Side-chain changes in a minibinder against an FAD/NAD(P)-binding domain-containing protein

The target is an FAD/NAD(P)-binding domain-containing protein from Lentisphaerota.

Target sequence: MKISVHIIRQVDLVIIGGSSAAVETALALRQQGHSVFLVTPYTYFGEDYCAALNLHEVPASWQLGDNPRPAQVKLALLKKLLAADIDFLFQSYAIKLIYGAEEQFAGLLIGNRSGFQIIAAKAV

Starting minibinder, the initial template: SSDLYIQYVYFTAIVPKPGSDDPDDLVEVDIKLRVELKDGKMKVSGELDTDYPEIELEVSNVN

Folding the sequences together gives this model.
């Protein structure tokens, strides 16, 4: 049996969360030219709409109609991330924050079914 | 900028007990990572603390 720890990426920012707010933050940072990595324990993005029963609050600009369905919200957010070339991992849990000199953020240790990974980053 | 900085990161992995068919039969494995930071790059090595020699640690760096 092997336990693996693998540095998978180096990015400017890592974001922990699966909400639409986390996705919109990642998109804004990516538009500013920053590399971004998202980590979520869920199998989808948009838990603030889908799990919290807030589907009526989905912005009209997403063009999902009057009664957005959970699957439409999840797909819309995923399509936004893919179009912006933003990396992400599902079903992954933040374990430890890694700091460098003078308490500057250096990376995130995460765990999932594949083992453990480190995302080197300048900020979280 | 060229200074080497070393941080140790400790965490515990919970894994299936070697040789057991019971999915509820789990063991804890303590892991010590040595994280080297130099010139904006990260390198990692590590070691296990476990009573089960069947459990091995593999650490890989992509840079």
């Amino acid at each position: 049996m092997k336990i693996s720890v693998h540095i998978i990426r180096q990015v400017d920012l890592v974001i922990i969360g699966g909400s639409s707010a986390a996705v919109e933050t990642a998109l804004a940072l990516r538009q500013q030219g920053h590399s971004v990595f998202l980590v979520t324990p869920y199998t989808y993005f948009g838990e603030d709409y889908c799990a919290a029963l807030n589907l009526h609050e989905v912005p009209a600009s997403w063009q999902l109609g009057d009664n957005p369905r959970p699957a439409q919200v999840k797909l819309a957010l995923l399509k936004k991330l893919l179009a912006a070339d933003i990396d992400f991992l599902f079903q992954s849990y933040a374990i430890k924050l890694i700091y460098g000199a003078e308490e500057q953020f250096a990376g995130l240790l995460i765990g999932n079914r594949s083992g453990f990974q480190i995302i080197a980053a300048k900020a979280v | 900028s060229s200074d080497l900085y070393i941080q140790y990161v400790y965490f515990t992995a919970i894994v299936p007990k070697p040789g057991s068919d019971d999915p509820d039969d789990l063991v804890e494995v303590d892991i010590k990572l040595r994280v080297e930071l130099k010139d904006g790059k990260m390198k990692v090595s590590g070691e296990l603390d476990t009573d089960y020699p069947e459990i091995e640690l593999e650490v890989s760096n992509v840079n």

All structures and binding changes are computed rather than measured, and reflect how a prediction rates each variant's interface.

The first trial, Glu58His in the binder's fourth strand, is predicted to be neutral. Glu58 forms backbone hydrogen bonds with target Ile3 and Val5, and histidine keeps them while adding a contact with target Lys2. The added contact brings no evident gain, and the template keeps glutamate.

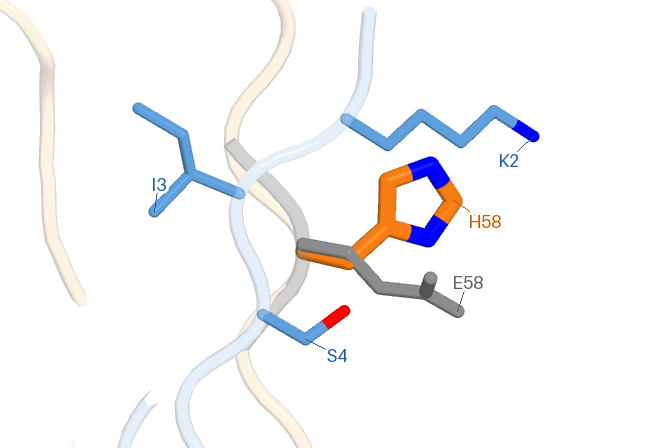
Glu58His beside target Lys2, Ile3 and Ser4, with the old side chain in gray, the new one in orange and target residues in blue. Here and below, any dashes link polar atoms that lie close in one sampled model; a bond that most other predictions lack is treated as absent in the text.

With Leu33Arg, in the second strand, computed binding goes down sharply. Leu33 makes a hydrophobic contact with target Val5, whereas the arginine variant cannot be placed reliably on the target, so its contacts are unknown. A long, charged side chain probably cannot be accommodated in this nonpolar part of the interface. Leucine stays.

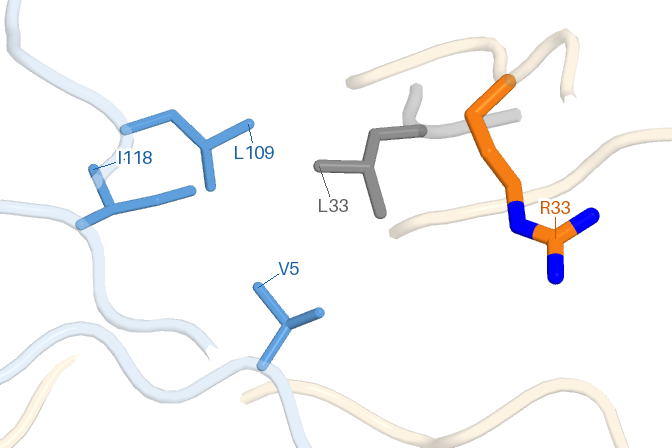
Leu33Arg, with the variant superimposed on the template's pose, near target Val5, Leu109 and Ile118.

Glu56Gln, in the fourth strand, ranks level with the template and is not adopted. Both residues hydrogen-bond to target Met1 and Ile3 through the backbone. Replacing the carboxylate with an amide leaves those atoms in place, which suggests that the negative charge contributes little.

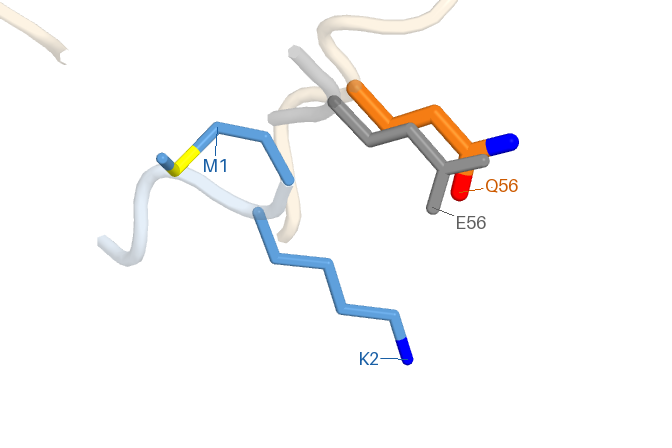
Glu56Gln with target Met1 and Lys2.

Glu58Lys reverses a charge on the same strand and leaves computed binding essentially unchanged. Lysine retains the main-chain bonds to target Ile3 and Val5 and adds no contact. Although target Lys2 is nearby, the sign of the charge at binder position 58 appears unimportant, and the change is set aside.

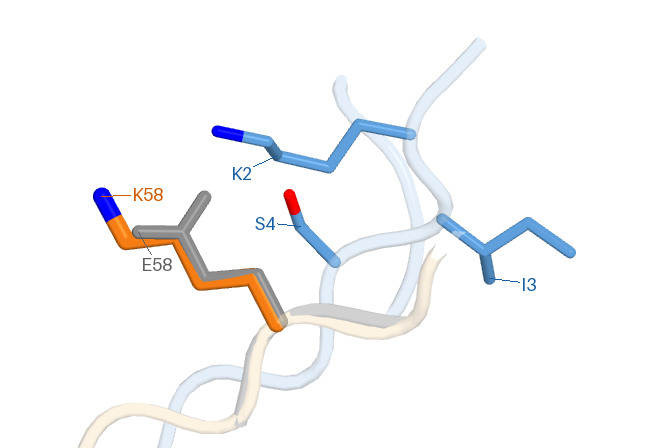
Glu58Lys with target Lys2, Ile3 and Ser4.

At the neighboring strand position, Leu57Phe is predicted to be neutral. Leucine rests against target Ile3, and the larger ring reaches Val5 as well. Binder Ile55 gains a contact with target Met1, and binder Glu56 and Glu58 with target Lys2. However, binder Ile31 loses touch with target Ile3, and binder Glu54 loses its backbone bond to target Met1. These gains and losses may offset each other, and the template keeps leucine.

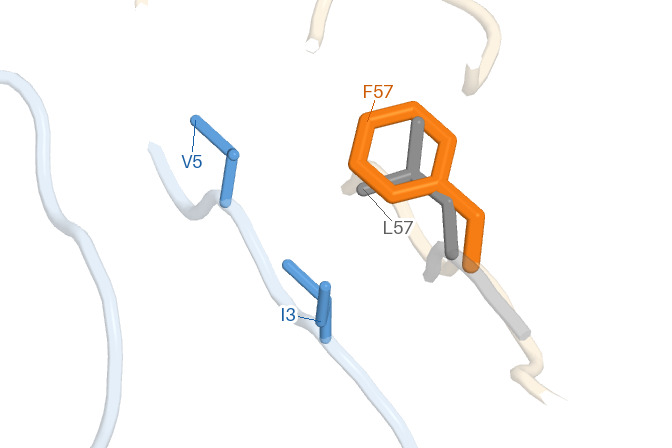
Leu57Phe with target Ile3 and Val5.

Tyr5Phe, in the binder's first strand, makes no appreciable difference to the ranking. Either ring lies against target Gly100 and Ala101, so the contact seems to depend on the aromatic surface, with little need for the hydroxyl. Tyrosine is retained.

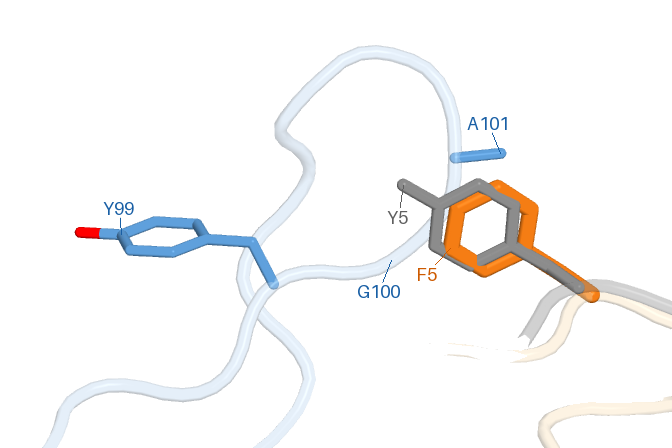
Tyr5Phe with target Tyr99, Gly100 and Ala101.

For Val59Ala, in the fourth strand, computed binding holds steady. Valine only grazes target Val5, and alanine does the same. Trimming the side chain probably costs little because it supplies little contact to begin with. The template is unchanged.

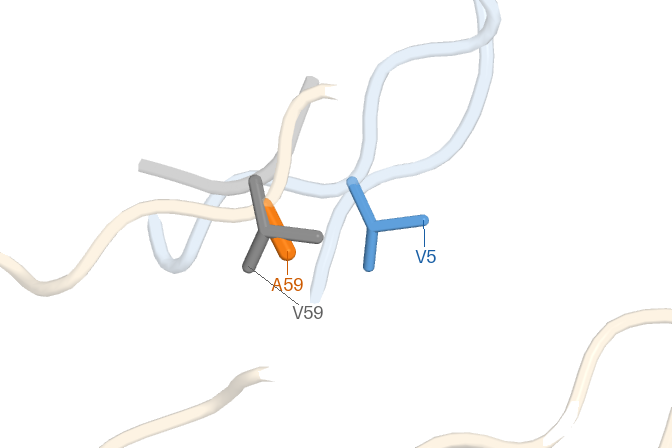
Val59Ala with target Val5.

Glu54Phe, in the loop leading into the fourth strand, ranks about the same as the template. The backbone hydrogen bond to target Met1 persists, and the ring finds no partner on the target. Added hydrophobic surface apparently offers nothing here, and the change is not carried forward.

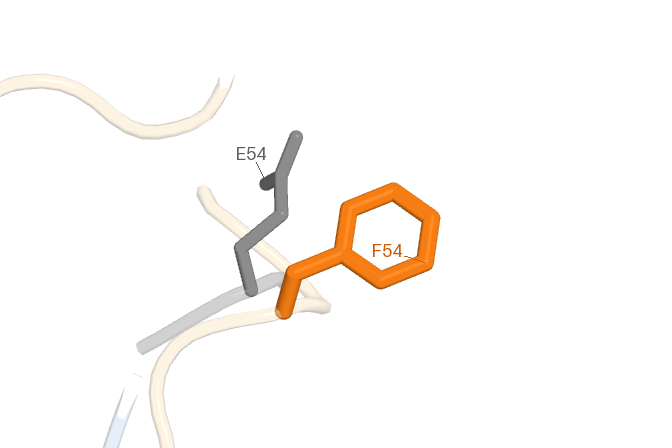
Glu54Phe, with no target residue close enough to be drawn.

The strand change Glu56Leu is predicted to be neutral. Leucine preserves the backbone pairing with target Met1 and Ile3, while farther along the chain binder Val62 loses its contact with target Ile7. Acidic, amide and aliphatic side chains thus fare alike at position 56, consistent with a role played mainly by the backbone. Glutamate remains.

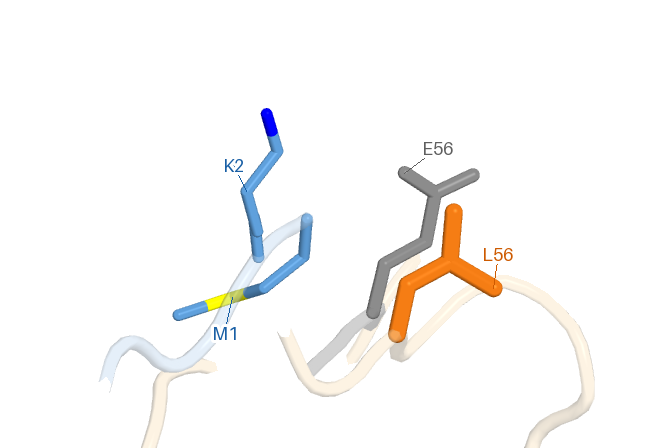
Glu56Leu with target Met1 and Lys2.

With Ser60Ile, at the end of the fourth strand, computed binding goes up. Serine pairs with the backbone of target Val5 and Ile7 and also hydrogen-bonds to target His6. Isoleucine keeps the pairing and exchanges the His6 hydrogen bond for a packing contact, while binder Met42 and Asn61 lose their contacts with target Ile7. Covering the histidine with a nonpolar group may be worth more than a polar bond that competes with water, and the β-branched isoleucine may also steady the strand. This variant becomes the template.

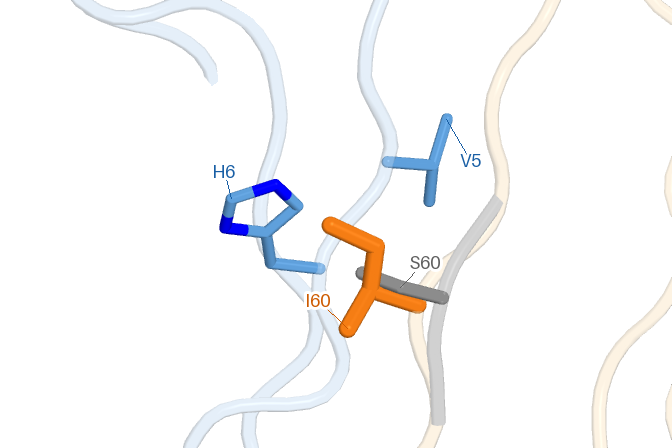
Ser60Ile with target Val5 and His6.

Val62Leu, in the loop after that strand, ranks higher than the Ile60 template. Valine contacts target Ile7 and Ile8, and leucine keeps both while extending to Arg9 and Gln10. Elsewhere, a hydrogen bond from binder Gln7 to the backbone of target Tyr99 is lost. The longer side chain probably covers enough of the target loop to outweigh that loss, since even polar residues offer carbon atoms for packing. The template now carries Ile60 and Leu62.

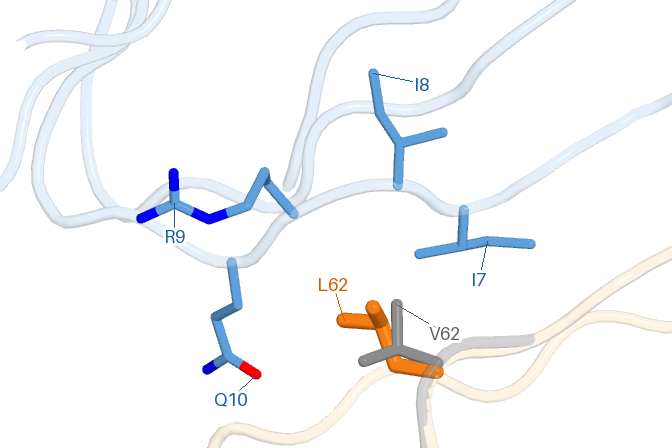
Val62Leu with target Ile7, Ile8, Arg9 and Gln10.

On this template, Glu58Leu leaves computed binding about where it is. Leucine makes the same backbone bonds to target Ile3 and Val5 as glutamate but, unlike Ile60, has no side-chain contact with the target. Hydrophobicity alone therefore seems insufficient along this strand, and the change is dropped.

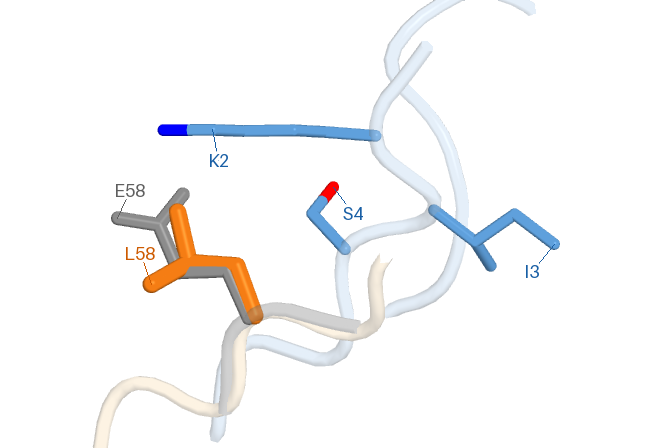
Glu58Leu with target Lys2, Ile3 and Ser4.

Leu57Tyr is predicted to be strongly deleterious. Like phenylalanine, tyrosine reaches target Val5 in addition to Ile3, while binder Ile31 loses target Ile3 and binder Glu54 loses its backbone bond to target Met1. Binder Met42 regains target Ile7, and target Lys2 acquires a contact with binder Glu56 and a salt bridge with binder Glu58. These contacts do not explain so large a fall. Because phenylalanine is tolerated, albeit on the earlier template, a plausible cause is the cost of placing a hydroxyl among nonpolar side chains. Leucine stays.

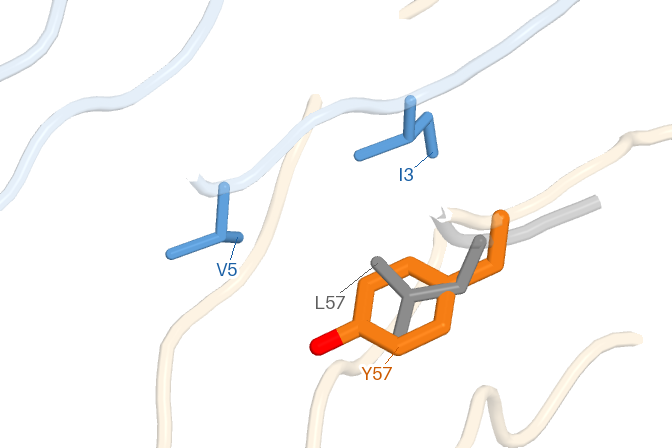
Leu57Tyr with target Ile3 and Val5.

Val15Met, in the first strand, ranks on a par with the template. Methionine lies against target Met1 and Ile3 as valine does, and binder Pro18 picks up a contact with target Met1. The site appears to have room for a longer nonpolar side chain without rewarding it, so valine is kept.

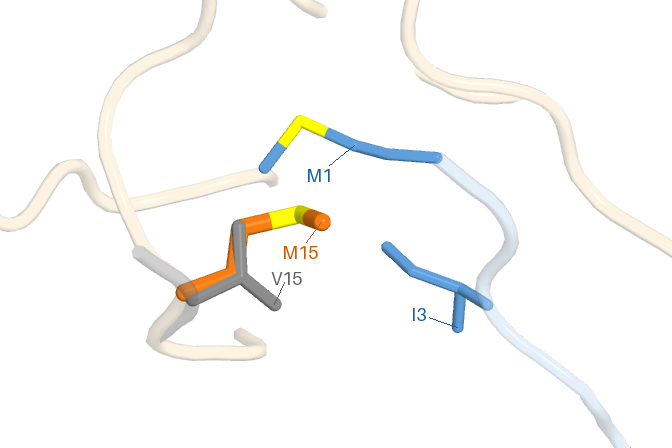
Val15Met with target Met1 and Ile3.

Val59Arg ranks far lower than the template. Valine here brushes target Val5 and Ile7, and arginine makes similarly marginal contact with Val5 and His6. Binder Met42 regains target Ile7, but binder Leu62 no longer reaches target Gln10. These small shifts hardly account for the outcome. Side chains alternate faces along a strand, so position 59 probably shares the nonpolar face with Leu57, where a small alanine would fit but a bulky charged group would not. The change is rejected.

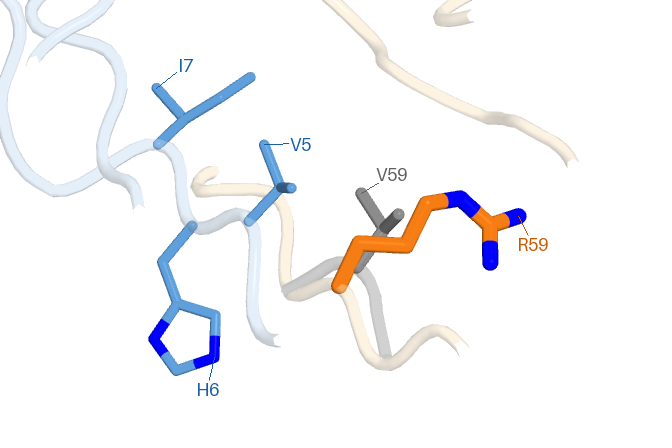
Val59Arg with target Val5, His6 and Ile7.

Shortening an acidic side chain with Glu58Asp is predicted to be neutral. The backbone bonds to target Ile3 and Val5 survive, as they do with histidine, lysine and leucine, which again suggests that the main chain does the work at this position. The template keeps glutamate.

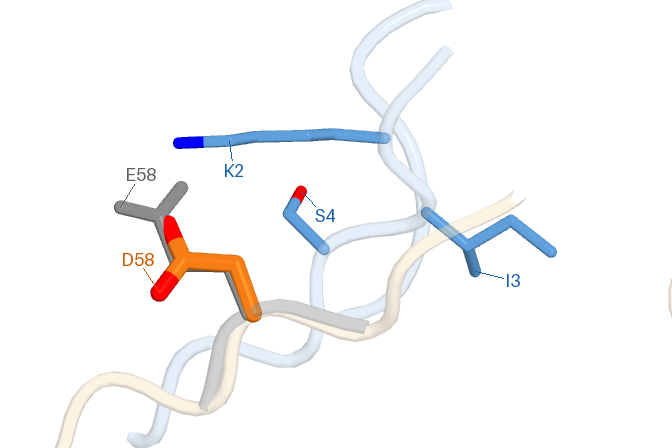
Glu58Asp with target Lys2, Ile3 and Ser4.

The best design overall combines Ser60Ile and Val62Leu. It ranks far higher than the starting minibinder, and its interface is predicted with confidence.

Final sequence: SSDLYIQYVYFTAIVPKPGSDDPDDLVEVDIKLRVELKDGKMKVSGELDTDYPEIELEVINLN

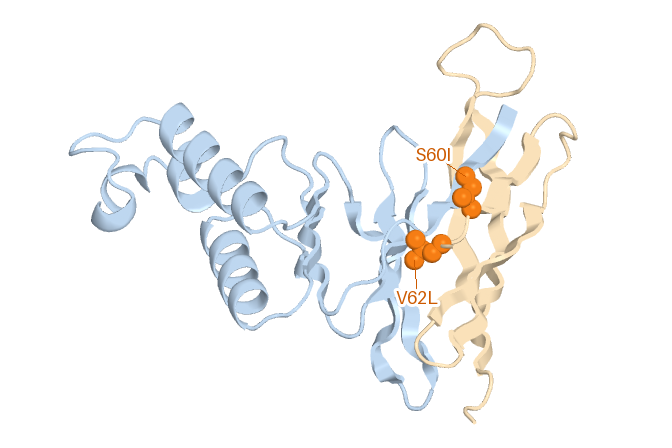
The whole final complex, with the target in pale blue, the binder in pale orange and the side chains introduced by Ser60Ile and Val62Leu as orange spheres.

Against this target, the predictions favor a binder strand that pairs with the target's N-terminal strand from Met1 to Ile7, through the backbone of binder positions 54, 56, 58 and 60. Positions 54, 56 and 58 accept every side chain tried, without benefit. The gains in computed binding lie at the far end of the pairing, where a branched nonpolar residue at position 60 meets target His6 and a leucine at position 62 spans target Ile7 to Gln10.

A largely hydrophobic surface supports this pairing in the model. Binder Val15, Pro16, Val29, Ile31, Leu33, Ile55 and Leu57 together cover target Met1, Ile3 and Val5. Binder Tyr5, Val9, Phe11 and Ala13 meet a surface that includes target Ile98, Ala101, Leu109 and Phe116, while binder Leu37, Met42 and Val44 cover target Ile7, Ala106, Ile118 and Ala120. Most of these positions are untested, so their importance is inferred from contacts alone. The predictions favor keeping this surface nonpolar, with some latitude in size at binder positions 15, 57 and 59, and avoiding arginine at positions 33 and 59 and tyrosine at position 57.